The target was UPF0102 protein A3B32_00620, from Candidatus Uhrbacteria.

Target sequence: MMTIGQRGERIAARYLMQQGYRVLVRGWHGGGCEIDLIALDGDEVVFVEVKTRRNIAMGFPEQAVGTAKLRHIERGAQAWLLAHDPKTRWRVDVVSILYRDGTPHLTHFRGIGYA

Starting minibinder sequence: MKKFFLNVVDAFKGDPEVLSYFFKVMAGKMTTKEIEKKLRKLKKKFENDPDPSEEVEIHIDNLELLIILLNDYRKNQ

Here is the predicted structure of the unmutated complex.
Amino acid sequence: MMTIGQRGERIAARYLMQQGYRVLVRGWHGGGCEIDLIALDGDEVVFVEVKTRRNIAMGFPEQAVGTAKLRHIERGAQAWLLAHDPKTRWRVDVVSILYRDGTPHLTHFRGIGYA
Amino acid sequence: MKKFFLNVVDAFKGDPEVLSYFFKVMAGKMTTKEIEKKLRKLKKKFENDPDPSEEVEIHIDNLELLIILLNDYRKNQ
Repeated sequence: MMTIGQRGERIAARYLMQQGYRVLVRGWHGGGCEIDLIALDGDEVVFVEVKTRRNIAMGFPEQAVGTAKLRHIERGAQAWLLAHDPKTRWRVDVVSILYRDGTPHLTHFRGIGYA
Repeated sequence: MKKFFLNVVDAFKGDPEVLSYFFKVMAGKMTTKEIEKKLRKLKKKFENDPDPSEEVEIHIDNLELLIILLNDYRKNQ
């Protein structure tokens, strides 16, 4: 049985494919960093952080993608780009999956951290 | 409807019971809220399996994806 986080990453990848993205890599490790998904949106490379959350039970606060995590993702993105095509357009996205009453609710935040 | 229907067919190839629900919606015999309720019931049935196989886990994944896509479809109507 997979963890809720592992399931969330699988669902996010399949969701992006259904939205027309081409998923290139799942669970990439490089440059001392780990990136959940790497995909193409047309000719733009998208580095995706997947967040899986619950909104009830113990009332624990859920973490958003913070500045330190974003910098970590950006470092991994640069390592990947250097190995493939350093001049390719790219961005960082977040796919958030919130389980409410056992029902998944997905939100796709496009282009965080570069505006 | 076409993109949503293609997504359903792609996600549930070989599962005629799930596909039949979507044909009923296309025929006007079932609402999208009624489909979601059936999908949630089916998901819960698989989640209550005491000895889940890999196939059961795949069915749960497919049902979750379909619920997500259905919600997107309603938001874009």

All structures and binding outcomes below were computed, and none was measured in an experiment.

## Step 1: position 72

The swap of D to N at position 72, in the binder's fourth helix, improved predicted binding and was kept. D72 had rested against target Y15 and hydrogen-bonded to it, whereas N72 only grazed Y15 and L106. Elsewhere, binder N7 gained a hydrogen bond to the backbone of target Q18, and binder E36 settled against target T103. Removing a charge near hydrophobic residues may have helped.

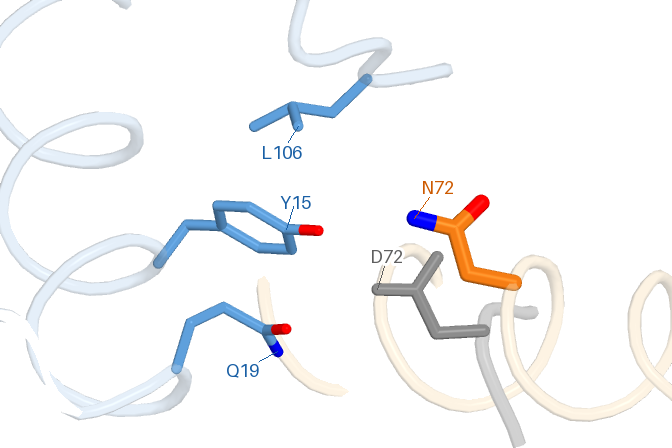
D to N at position 72 near target Y15, Q19 and L106, with the old side chain gray, the new one orange and target residues blue. Here and below, any dashes link polar atoms that lie close in one sampled model; some don't hold up in repeat predictions, and the text doesn't count them.

## Step 2: position 24

Changing K to Q at position 24, in the second helix, greatly reduced predicted binding. Neither side chain made lasting contact with the target, so the contacts did not explain the loss.

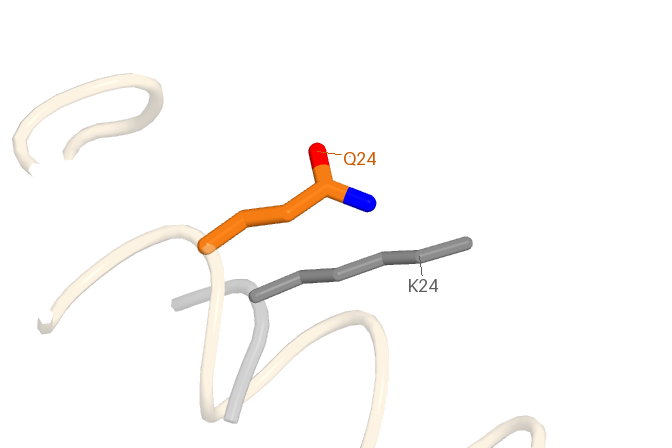
K to Q at position 24, with no target residue close enough to draw.

## Step 3: positions 27 and 32

A to S at position 27 and T to S at position 32 together came out far behind in the prediction. These sites, in the second and third helices, lay off the interface before and after, although binder E36 lost its contact with target T103. Serine favors helices less than alanine does, so an effect on the fold was possible, but neither swap was tested alone.

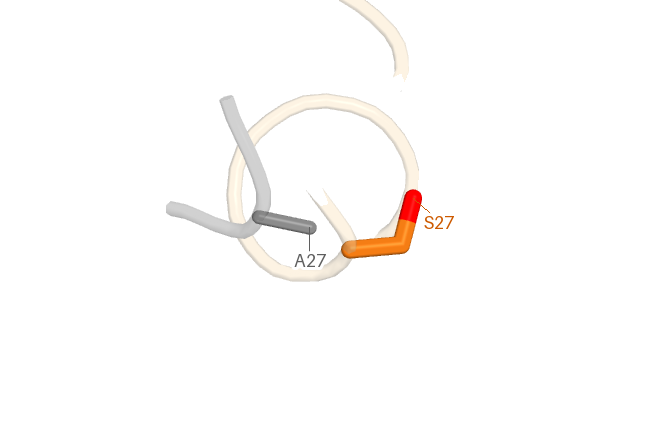
A to S at position 27, with no target residue near enough to show.

## Step 4: position 62

The swap of N to D at position 62, in the fourth helix, was predicted to be very harmful. N62 had hydrogen-bonded to target R14, and with aspartate the binder could no longer be placed reliably. An acid might seem a natural partner for arginine, but this one may have been unwelcome beside the binder's own D61.

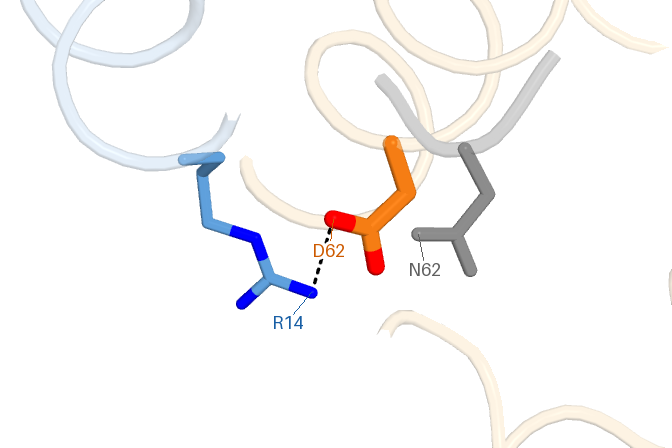
N to D at position 62, beside target R14.

## Step 5: position 12

With F to Y at position 12, in the first helix, predicted affinity decreased sharply. F12 had only brushed target R14, yet the variant had no dependable binding arrangement. The ring may have served mainly the binder's own core, where an added hydroxyl would be costly to bury.

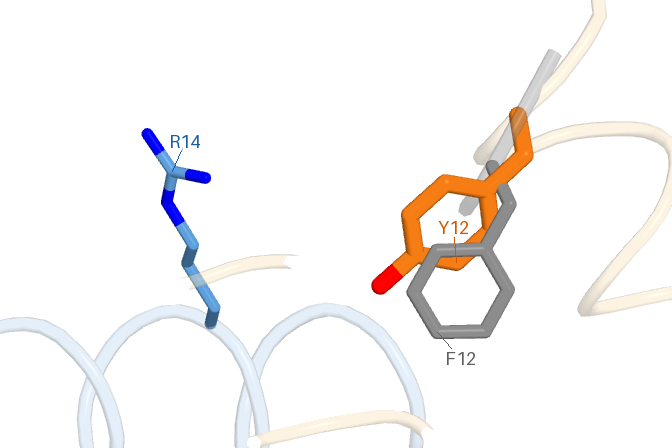
F to Y at position 12, near target R14.

## Step 6: position 65

Replacing L with F at position 65, in the fourth helix, was expected to hurt badly. L65 had nestled against R14 and Y15 on the target's helix, and with phenylalanine the model found no convincing complex. The site probably depended on leucine's shape as well as its hydrophobicity.

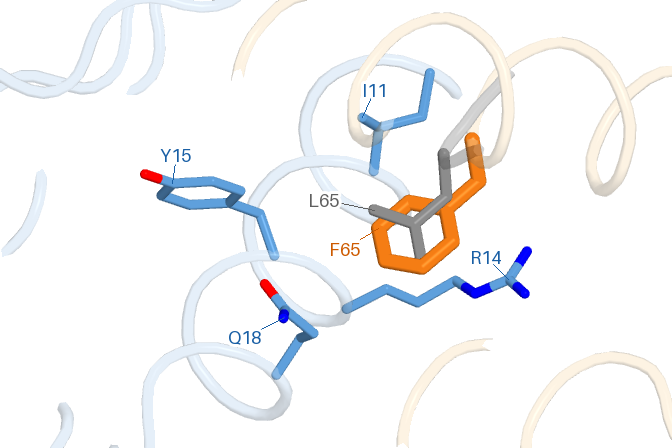
L to F at position 65, among target I11, R14, Y15 and Q18.

## Step 7: positions 39 and 65

The combination of L to A at position 39 and L to N at position 65 was predicted to be very harmful. L39, in the third helix, had lightly touched target G102 and P104, while L65 had lain against target R14 and Y15. The variant's placement was uncertain. Both swaps removed hydrophobic surface, and either could have been responsible.

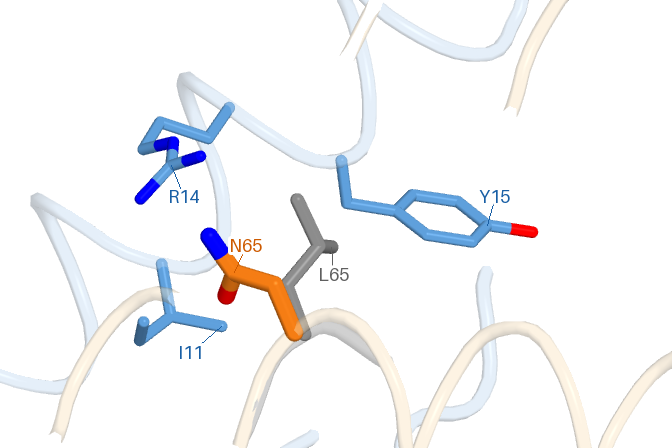
L to N at position 65 with target I11, R14 and Y15, the variant laid onto the earlier design's pose.

## Step 8: position 40

Predicted binding was essentially unchanged by R to A at position 40, in the third helix, and the swap was not kept. In the best design so far, R40 had only skimmed target D101 and T103, and A40 made no regular contact. The arginine apparently contributed little.

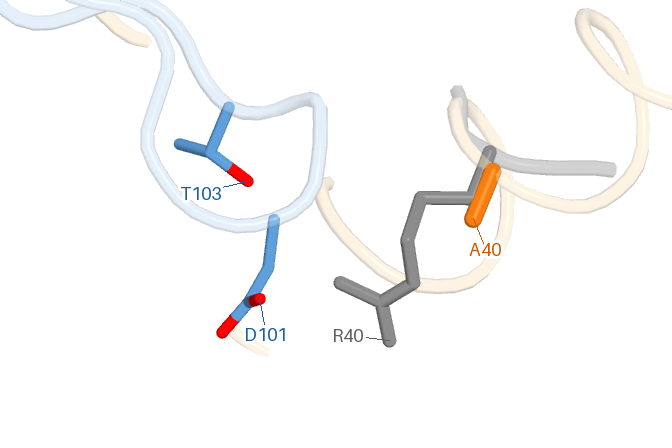
R to A at position 40, near target D101 and T103.

## Step 9: position 11

A to L at position 11, in the first helix, came out well behind in the prediction. Alanine had just reached target R14, and leucine made only glancing contact with R14 and Q18. Binder N7 lost its bond to the target's Q18 backbone, and binder E36 left target T103. The extra bulk may have prevented a close approach.

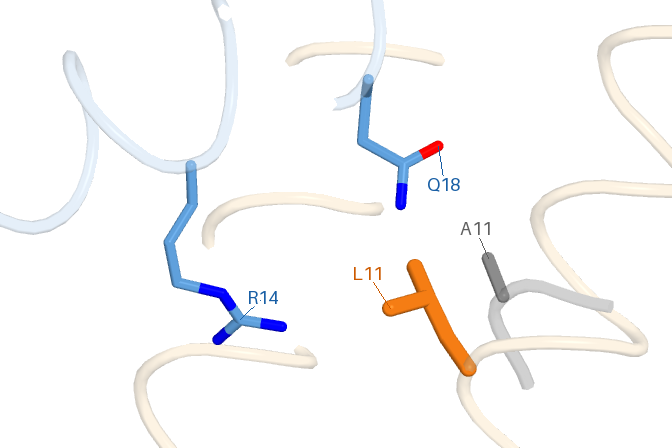
A to L at position 11 with target R14 and Q18, the old binder laid onto the new pose.

## Step 10: position 64

Predicted affinity increased with E to M at position 64, in the fourth helix, and this variant became the best design so far. E64 had formed a salt bridge with target R7 and a hydrogen bond with Y99, while lying against Y99 and P104. M64 gave up the polar bonds but fitted against R7, I11, Y99 and P104. A flexible, nonpolar side chain probably suited this largely hydrophobic patch better than a charge did.

Binder P50 and P52 also gained contacts with target M1, and binder E57 bonded to the backbone of target M2. Binder K43 lost its bond to the backbone of target G102.

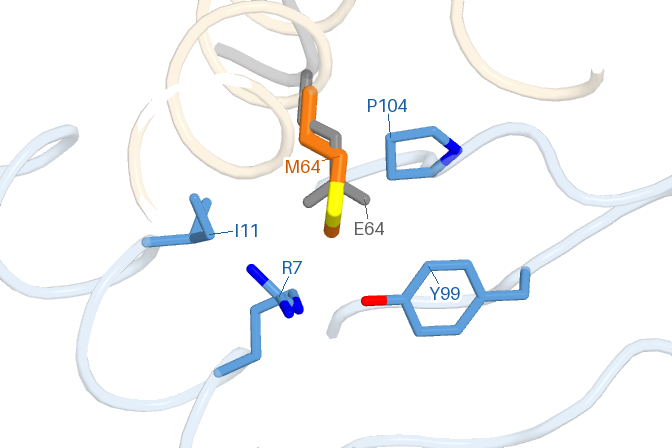
E to M at position 64, among target R7, I11, Y99 and P104.

## Step 11: position 50

The swap of P to I at position 50, in a binder loop, was predicted to be harmless but offered no gain, so proline stayed. P50 had shared a backbone-to-backbone hydrogen bond with target M1, which I50 only brushed. That bond to the end of the target's chain seemed dispensable.

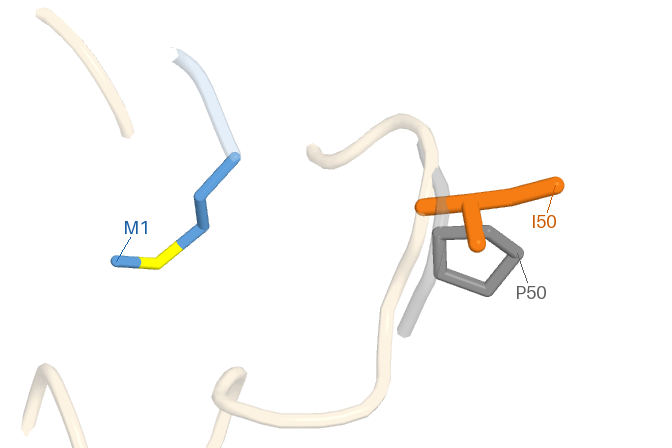
P to I at position 50, beside target M1.

## Step 12: position 7

Changing N to S at position 7, in the first helix, was expected to help and was carried forward. In the best design so far, N7 had retained only a faint contact with target Q18. S7 sat against Q18 and hydrogen-bonded to it, suggesting that a shorter polar side chain better matched the available space.

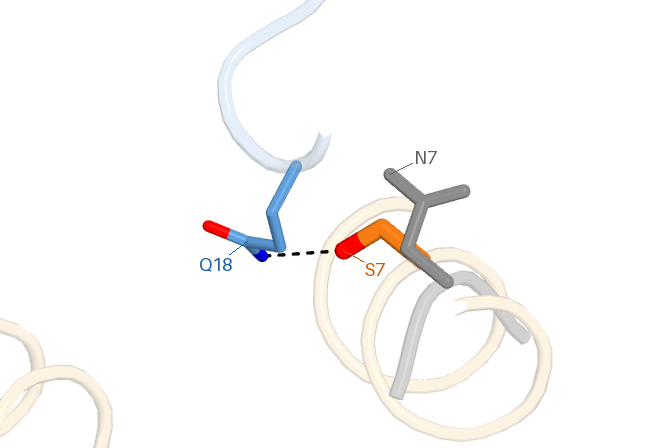
N to S at position 7, beside target Q18.

## Step 13: positions 52 and 57

Together, P to M at position 52 and E to Y at position 57 severely reduced predicted binding. P52, in a loop, had rested on target M1. E57, in the fourth helix, had contacted target M2, bonded to its backbone and formed a salt bridge with target R7. The variant had no trustworthy placement. Losing the acid was a plausible cause, though the two swaps were not separated.

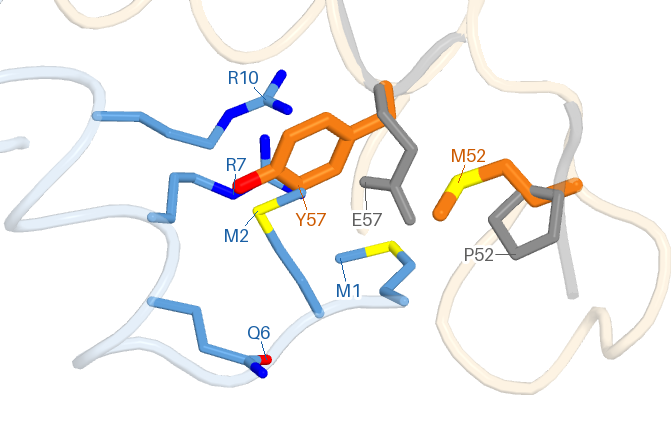
E to Y at position 57 and P to M at position 52 with target M1, M2, Q6, R7 and R10, the variant laid onto the earlier design's pose.

## Step 14: position 61

D to E at position 61, in the fourth helix, came out far behind in the prediction. D61 had formed salt bridges with target R7 and R10 and lain against I11. In the variant the binder shifted, and E61 hydrogen-bonded to target S96 instead. Binder A11, E54 and I60 lost their contacts with target R14, R10 and R7, respectively. The charge was the same, so the extra length apparently unsettled the arrangement in this particular sequence.

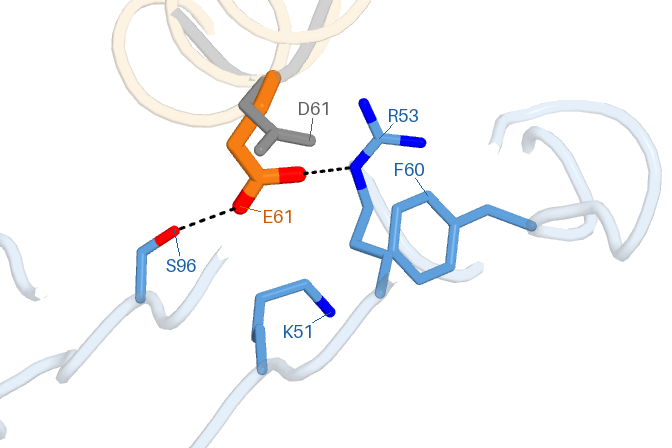
D to E at position 61 with target K51, R53, F60 and S96, the old binder laid onto the new pose.

## Step 15: position 65

L to Y at position 65 was predicted to be highly damaging. Leucine's fit against target R14 and Y15 gave way to a complex that could not be modelled with confidence. Together with the phenylalanine and asparagine variants, this suggested a need for a medium-sized aliphatic side chain.

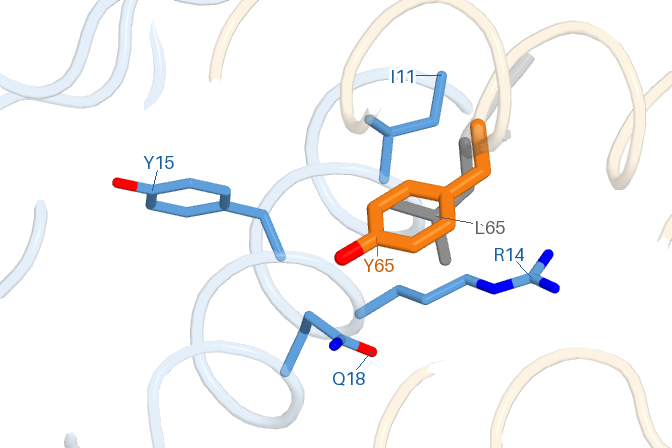
L to Y at position 65, among target I11, R14, Y15 and Q18.

## Step 16: positions 8 and 61

Predicted binding improved with V to T at position 8 and D to E at position 61, and both swaps were kept. In the first helix, V8 had only grazed target Q18, whereas the similarly sized T8 hydrogen-bonded to it. E61 lay against target R10 and I11 and formed salt bridges with R10 and R14, where D61 had paired with R7 and R10. Binder S7 gained a bond to the target's Q18 backbone and binder F46 met target M1, while binder E54 and I60 lost their contacts with target R10 and R7.

The same glutamate had fared poorly alone in step 14, so T8 may have steadied the binder where the longer acid could be useful. Threonine was never tested without it.

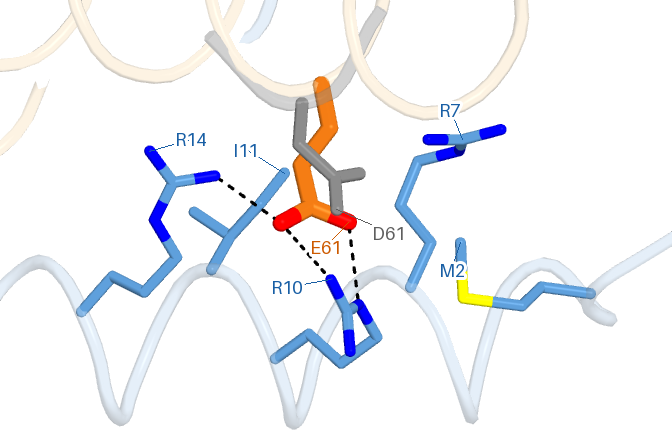
D to E at position 61, among target M2, R7, R10, I11 and R14.

## Step 17: positions 12 and 69

Pairing F to Y at position 12 with L to Y at position 69 greatly decreased predicted affinity. F12 had been in slight contact with target R14, and L69, in the fourth helix, had leaned on target Y15 and Q18. No reliable complex emerged. Because tyrosine at position 12 had caused a similar loss alone, this step revealed little about position 69.

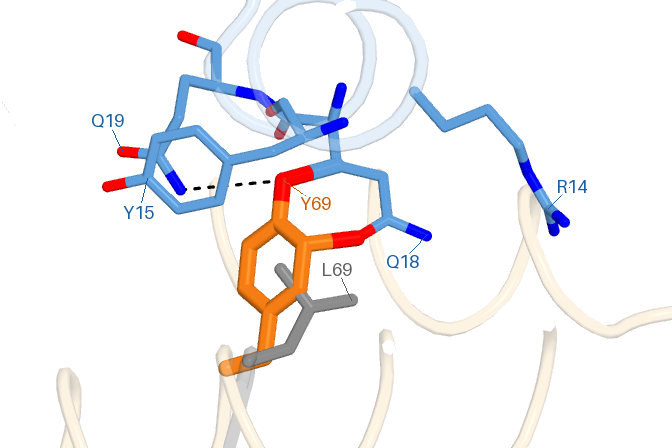
L to Y at position 69, near target R14, Y15, Q18 and Q19.

## Step 18: position 52

P to W at position 52 left predicted binding about the same and was not adopted. The loop proline had by then only skimmed target M1. Tryptophan lay more fully against M1, but binder F46 lost its contact with that residue, so one contact may simply have replaced another.

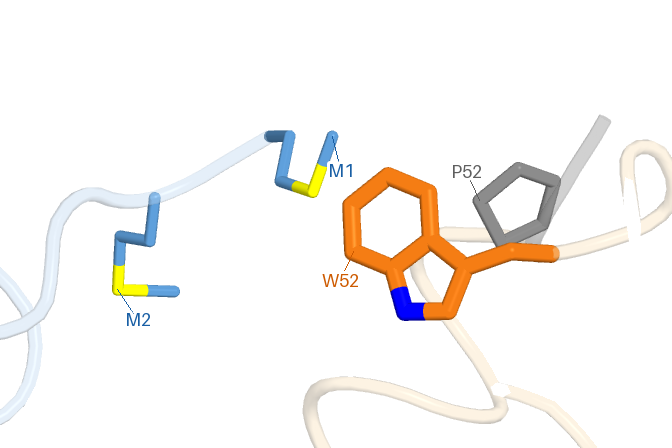
P to W at position 52, near target M1 and M2.

## The resulting design

The best design overall came from step 16 and finished far ahead of the start in the prediction, with a confidently modelled interface. It carried N to S at position 7, V to T at position 8, D to E at position 61, E to M at position 64 and D to N at position 72.

Final sequence: MKKFFLSTVDAFKGDPEVLSYFFKVMAGKMTTKEIEKKLRKLKKKFENDPDPSEEVEIHIENLMLLIILLNNYRKNQ

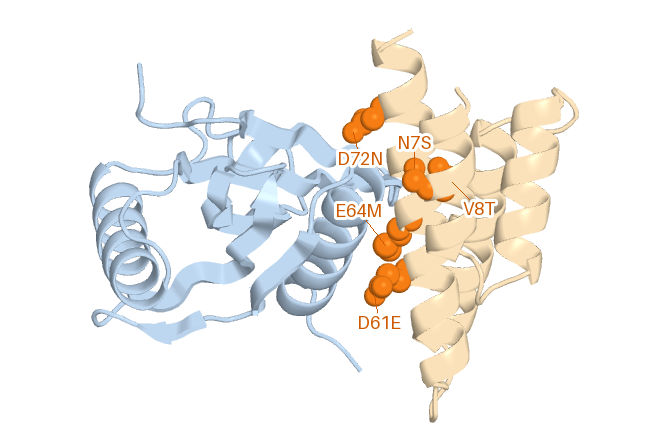
The whole final complex, with the target pale blue, the binder pale orange and side chains that differ from the start as orange spheres.

## What the target wanted

The predictions favored a hydrophobic stripe along the binder's fourth helix. M64 covered target I11, Y99 and P104, and L65 fitted against target R14 and Y15. I68 and L69, neither varied alone, extended the stripe across target Y15, Q18, P104 and L106. At its end, neutral N72 was preferred to aspartate and finally bonded to the target's L106 backbone.

Polar partners bordered the stripe. Binder E57 paired with target R7, binder E61 with R10 and R14, and neutral N62 hydrogen-bonded to R14. On the first helix, the predictions favored small hydroxyl side chains at positions 7 and 8 facing target Q18, with glutamate at position 61 favored only in the company of T8. Positions 40, 50 and 52 made little difference in the single swaps tried.

The predictions argued against aromatic rings at position 65, extra bulk at 11, tyrosine at 12 and acids at 62, 64 and 72. They also favored leaving K24 and the A27 and T32 pair as they were, even though these binder residues lay away from the target.